# Reading a nanobody's interface with inaD-like protein

The target is inaD-like protein from Laurasiatheria, and the sequence used may represent a single domain. The binder is a 117-residue nanobody.

Target sequence: MGPRTVEIIREPSDALGISIAGGKGSPLGDIPIFIAMIQASGVAARTQKLKVGDRIVSINGQPLDGLSHADVVNLLKNAYGRIILQVP

Starting nanobody: QVQLQESGGGLVQPGGSLRLSCAASGSISRNNARGWYRQAPGKQREPVAISFTNGAAYYAEPVKGRFTISRDNAQNKVYLQMNSLKPEDTAVYYCWLYDILTEVLSWGQGTQVTVSS

Predicted starting complex, target first:
């Protein structure tokens, strides 16, 4: 399965609804960023294009390789409007 | 808290197979990931495989195609089937449980796997 692009539209009142694992400084160590949980009430679940275990390699064109766990959490927390995820 | 116990390690010849098992007990939340790390003498621990609750798995490159992780949620067990074993797979293998919400990682005691002629 080749890489895919997932578009999420997030309004200011929406919760994204993704928890991630991995990234530098995470308890699991320096492994890729994975979606660890998707909340059913969040806009990410509404796309029906993401699942637990998916790797995320970029957010809005920003590569995640080399970023810390906390950096990626902040990128997702502060992302609104049109959010483009690259999933390999 | 969470207690983890590995079993199934041992000495095996190159090309052989082993199946590791890890039982978890204690206060186990629903939103967890399970997996295996390994540590060879003088090296840092490294990830081997991850099992997510939905059955999705991740494998480190050195073991892809040779190792298979699976889990039995009813028995709170995770397994690592190791095929086509190589001397470089020699390590202490630790199972772990990661609580996704609290981000707390629990480790087992480890089980030795030795691949040698």
């Amino acid at each position: 399965m080749g890489p895919r692009t997932v578009e999420i539209i997030r309004e200011p009142s929406d919760a994204l609804g993704i928890s991630i694992a991995g990234g530098k400084g995470s308890p699991l160590g320096d492994i890729p960023i994975f979606i660890a949980m998707i909340q059913a009430s969040g806009v990410a679940a509404r796309t029906q294009k993401l699942k637990v275990g998916d790797r995320i390699v970029s957010i809005n064109g920003q590569p995640l390789d080399g970023l810390s766990h906390a950096d990626v959490v902040n990128l997702l927390k502060n992302a609104y409007g049109r959010i483009i995820l690259q999933v390999p | 808290q969470v207690q983890l116990q590995e079993s199934g390690g041992g000495l095996v010849q190159p090309g052989g197979s082993l199946r590791l098992s890890c039982a978890a007990s204690g206060s186990i939340s629903r939103n967890n990931a399970r997996g295996w790390y390994r540590q060879a003498p003088g090296k840092q621990r490294e990830p081997v495989a991850i099992s997510f609750t939905n059955g999705a798995a991740y494998y480190a490159e050195p073991v892809k195609g040779r190792f298979t992780i699976s889990r039995d949620n009813a028995q709170n067990k995770v397994y690592l089937q190791m095929n086509s074993l190589k001397p470089e797979d020699t390590a202490v293998y630790y199972c772990w449980l990661y609580d996704i919400l609290t981000e707390v990682l629990s480790w087992g005691q480890g089980t030795q796997v030795t691949v040698s002629s």

The site spans target strand residues S19 to A21 and F34 to M37, loop residues P27, L28, I31, P32, V52 and G53, and helix residue H69. Numbering is sequential along each chain, with no antibody scheme applied.

Nothing here has been made or tested; all structures and binding effects are computed. Each candidate is built from and compared with the baseline, the best design so far.

## F to Y at position 52, N to D at 54, Y to R at 98

Q: Is this trio predicted to improve on the baseline?

A: No, it is a large step backward, with no reliable pose. In the baseline, CDR2's F52 rests against target F34, V52 and G53, N54 hydrogen-bonds to the backbone of target V52, and CDR3's Y98 covers target P27 and L28. Added polarity may suit these greasy surfaces poorly, but no single change can be blamed.

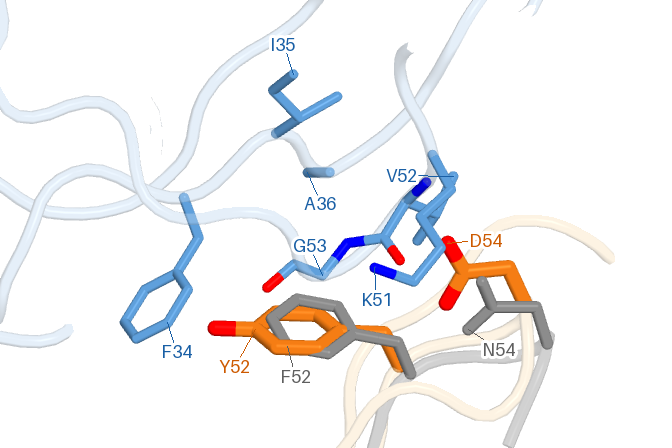
The changes at 52 and 54, laid onto the baseline pose near target F34, V52 and G53, with old side chains gray, new ones orange and target residues blue. In every panel, a dashed line is a polar contact in that particular model; only those that persist from model to model count as bonds in the text.

## L to K at position 105

Q: Is this a predicted upgrade for binding?

A: No, it is a severe downgrade. L105 in CDR3 lies against target P27, whereas the lysine candidate finds no convincing placement. A charge is probably unwelcome beside that nonpolar ring.

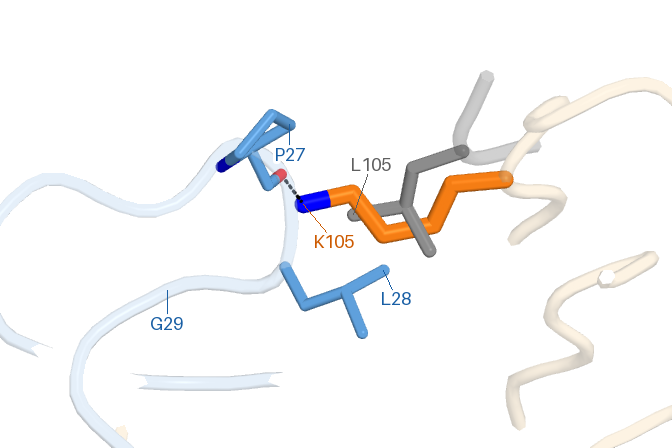
L to K at position 105, with target P27 and L28.

## Y to H at position 98, L to K at 101, L to R at 105

Q: Are these changes likely to make the binder stickier?

A: No, likely far less sticky. The original CDR3 side chains cover target P27, L28 and M37. Making them all polar or charged leaves the pose uncertain, plausibly because hydrophobic packing is lost.

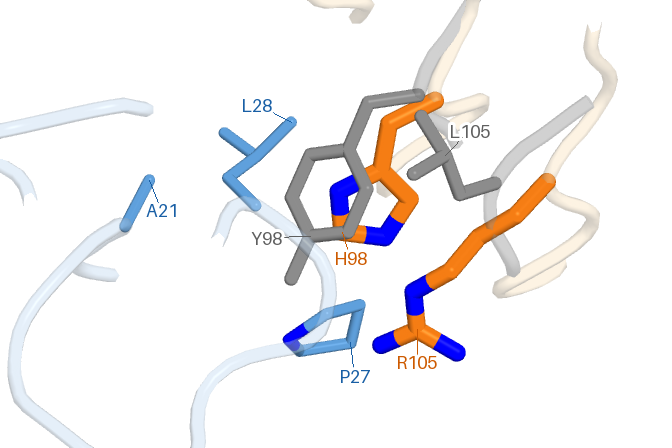
The changes at 98 and 105, laid onto the baseline pose near target A21, P27 and L28.

## N to E at position 31

Q: How does this candidate compare in predicted affinity?

A: It falls short of the baseline. This CDR1 position touches target M37 before and after, but binder E103 loses its hydrogen bond to target H69. That loss may matter, though the contacts do not reveal its cause.

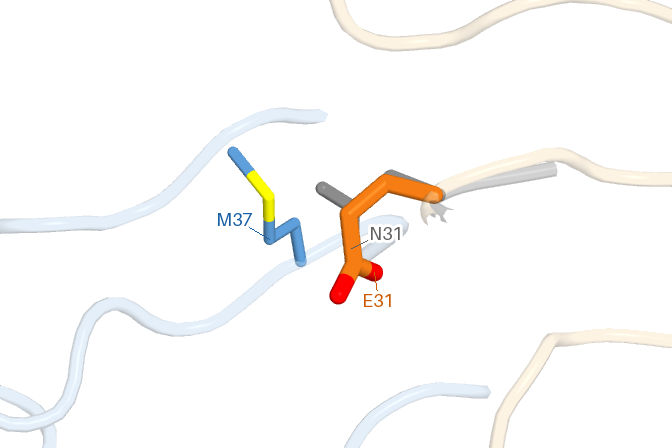
N to E at position 31, with target M37.

## L to V at position 105

Q: Is valine predicted to be an improvement?

A: Yes, and it becomes the baseline. V105 keeps the contact with target P27 and adds L28, while binder Y98 reaches target A21. A shorter nonpolar side chain may let CDR3 settle closer.

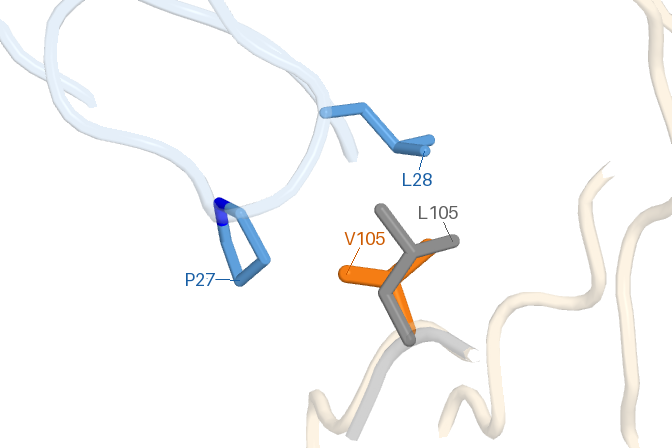
L to V at position 105, with target P27 and L28.

## W to R at position 96

Q: Should we expect an upgrade in binding?

A: No, a downgrade. Arginine retains this CDR3 position's contact with target L28 and adds a hydrogen bond to the backbone of target P27. However, the pose shifts, and binder E103's bond to target H69 disappears. The new contacts apparently fail to repay the disturbance.

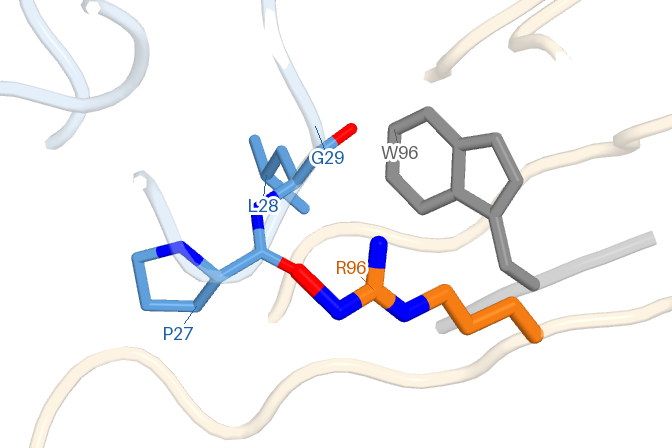
W to R at position 96, with target P27, L28 and G29.

## Y to I at position 98

Q: Is isoleucine likely to make the binder stickier?

A: No, binding is likely about unchanged, so tyrosine stays. I98 gives up target A21 but still covers P27 and L28, suggesting that nonpolar bulk serves as well as a ring.

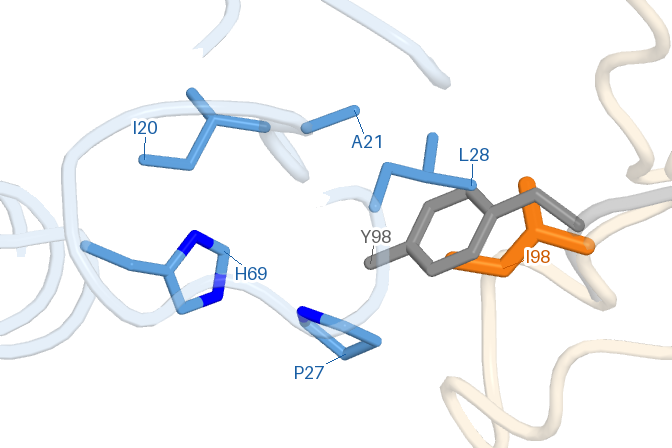
Y to I at position 98, with target A21, P27 and L28.

## Y to N at position 58

Q: Where does this candidate stand in predicted affinity?

A: Below the baseline. Y58 in CDR2 spans target P32 and F34, while asparagine reaches only F34. The smaller side chain probably covers too little of this patch.

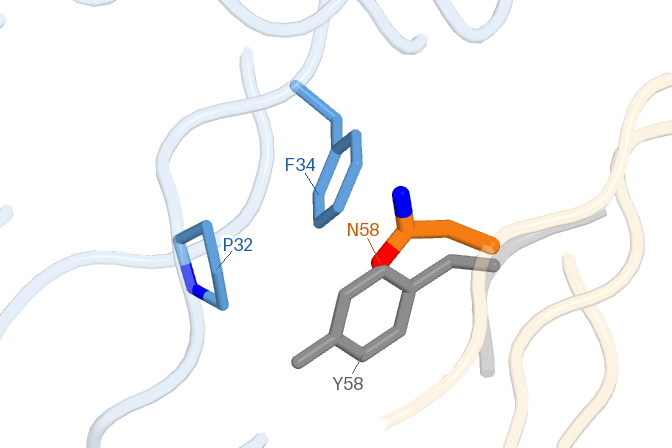
Y to N at position 58, with target P32 and F34.

## T to P at position 53, W to M at 96, Y to L at 98

Q: Is this combination predicted to improve on the baseline?

A: Yes, and all three changes carry forward. M96 keeps target L28, L98 keeps target P27 and L28 but not A21, and CDR2's P53 only grazes the target. Binder I50 gains target L28 and Y58 gains target I31, although V105 leaves target L28. Slimmer nonpolar side chains may allow better seating, but the credit cannot be divided.

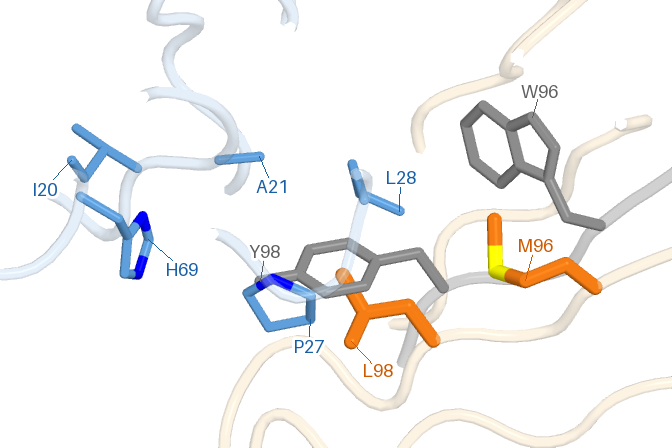
W to M at position 96 and Y to L at 98, with target A21, P27 and L28.

## Y to L at position 58

Q: Is leucine a predicted upgrade for binding?

A: No, a large downgrade. Y58 now covers target I31, P32 and F34, and leucine retains only F34. Since asparagine also falls short, the ring's breadth seems to matter more than greasiness alone.

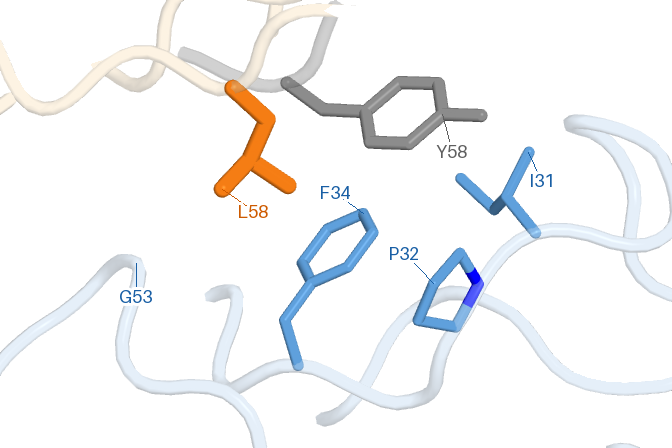
Y to L at position 58, with target I31, P32 and F34.

## N to H at position 31

Q: Is histidine likely to make the binder stickier?

A: No, likely much the same, and the baseline stands. Both side chains lean on target M37, so the ring appears to add little.

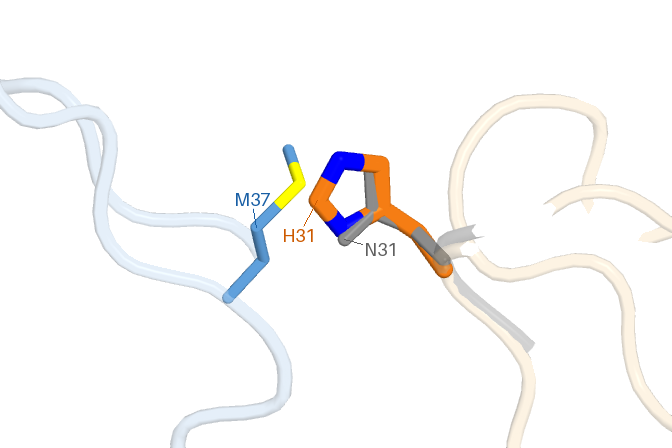
N to H at position 31, with target M37.

## Y to S at position 58, L to H at 98

Q: How does this pair compare in predicted affinity?

A: It falls far short, without a dependable pose. Serine removes the ring covering target I31, P32 and F34, while histidine brings polarity toward target P27 and L28. Either could be responsible.

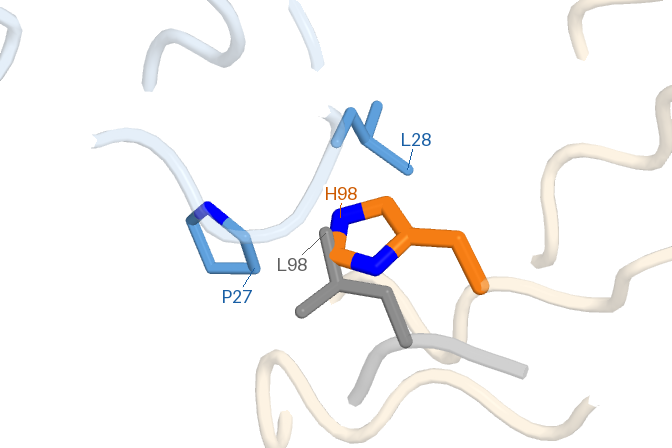
L to H at position 98, with target P27 and L28.

## N to D at position 31

Q: Is aspartate predicted to be an improvement?

A: No, it is roughly equal, so asparagine remains. The contact with target M37 persists. Negative charge alone therefore seems unlikely to explain glutamate's earlier setback, though the baseline has since changed.

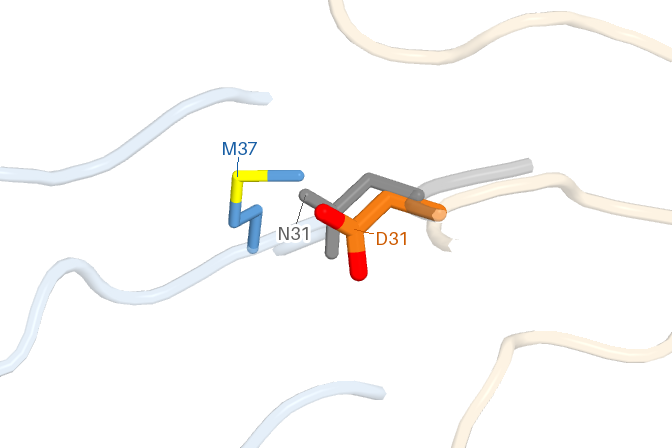
N to D at position 31, with target M37.

## E to V at position 103

Q: Should we expect valine to upgrade binding?

A: No, it is a downgrade. E103 in CDR3 touches target P27 and hydrogen-bonds to target H69. Valine keeps only P27, and losing the polar link probably explains the decline.

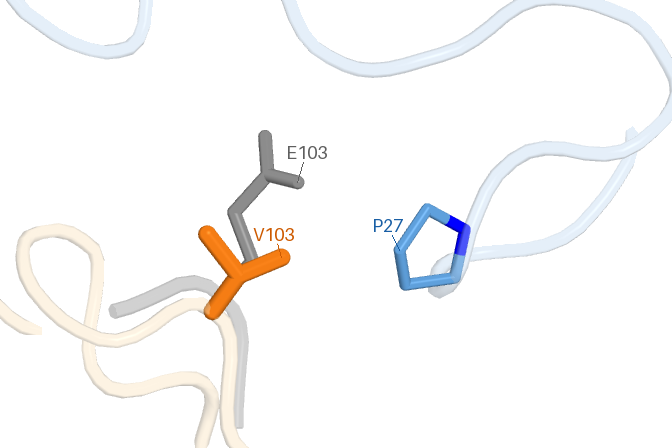
E to V at position 103 near target P27, with the old binder laid onto the new pose.

## N to S at position 54, E to N at 103

Q: Is this pair likely to make the binder stickier?

A: No, likely much less sticky. S54 preserves the backbone bond to target V52, but N103 loses target H69 and merely brushes P27. Binder L98 also leaves target P27. Suspicion falls on position 103, although the pair cannot prove it.

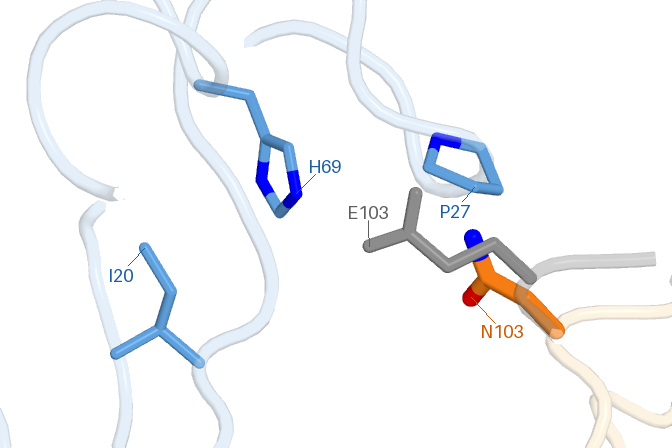
E to N at position 103, with target I20, P27 and H69.

## A to L at position 33, V to R at 104

Q: How does this candidate compare in predicted affinity?

A: It outperforms the baseline and replaces it. Neither original residue touches the target consistently. L33 in CDR1 now skims target A21 and L28, while R104 in CDR3 makes no lasting contact. Binder F52 regains target G53, but I50 leaves target L28 and E103 leaves target P27. These small shifts do not clearly explain the gain.

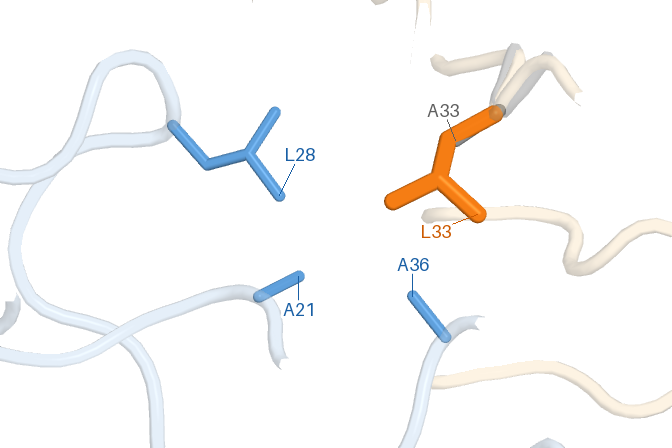
A to L at position 33, with target A21, L28 and A36.

## E to D at position 103, R to T at 104, V to L at 105

Q: Is this trio predicted to be an improvement?

A: No, a step backward. D103 loses the bond to target H69, and position 104 stays out of steady contact. L105 touches target P27, which V105 no longer reliably does. Aspartate may be too short to reach the histidine, but its effect is not isolated.

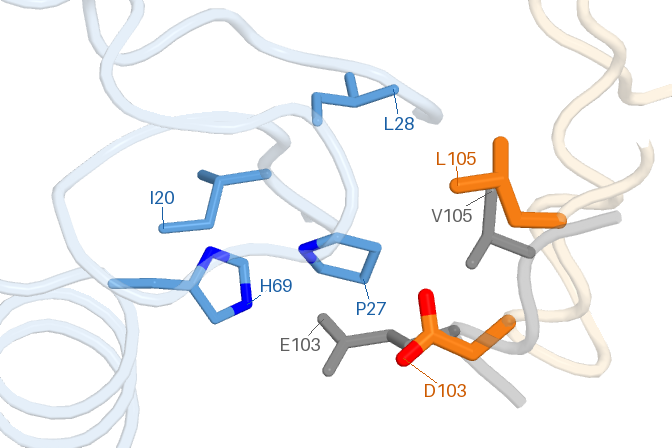
E to D at position 103 and V to L at 105, with target P27, L28 and H69.

## A to P at position 56

Q: Is proline a predicted upgrade for binding?

A: No, a downgrade. A56 in CDR2 lightly touches target V52 and G53, and proline loses that touch. Binder N54's backbone bond to target V52 also goes, as do F52's contacts with target A36 and V52. Proline's rigidity may distort the loop.

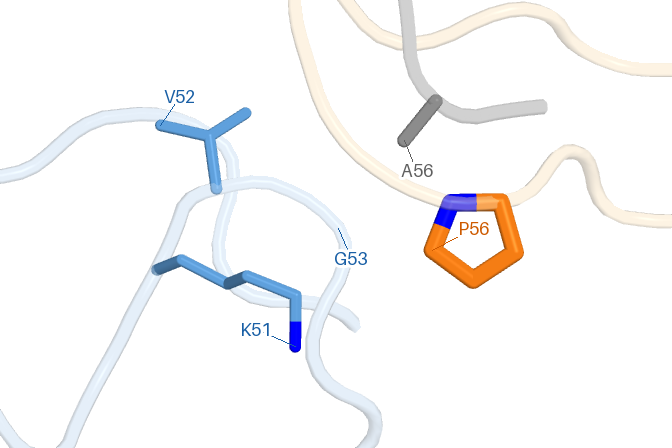
A to P at position 56, with target K51, V52 and G53.

## The resulting design

The best design carries A to L at position 33, T to P at 53, W to M at 96, Y to L at 98, V to R at 104 and L to V at 105. It is predicted to bind far better than the start, with moderate confidence in the modelled interface.

Final nanobody: QVQLQESGGGLVQPGGSLRLSCAASGSISRNNLRGWYRQAPGKQREPVAISFPNGAAYYAEPVKGRFTISRDNAQNKVYLQMNSLKPEDTAVYYCMLLDILTERVSWGQGTQVTVSS

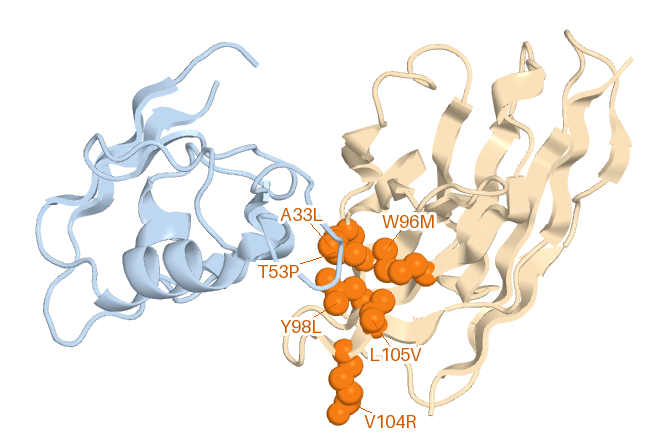
The whole final complex, with the target pale blue, the binder pale orange and side chains that differ from the start as orange spheres.

## What this target wants

The predictions favor nonpolar cover for target P27 and L28, supplied by binder M96 and L98, with valine preferred to leucine at 105. Framework Y37 bonds to the backbone of target L28, and framework P47 meets target I31. Binder I100 and L101 cover the surface at target A36 and M37.

In CDR2, the models favor a broad aromatic at 58 over target I31, P32 and F34, with F52 packed nearby. The polar links to keep run from binder 54 to the backbone of target V52, and from a full-length glutamate at 103 to target H69. Binder position 31 tolerates asparagine, histidine or aspartate.

The predictions argue against positive charge at 96 or 105, smaller side chains at 58 or 103, glutamate at 31 and proline at 56. Polar residues at 98 also look risky, though they appear only alongside other changes.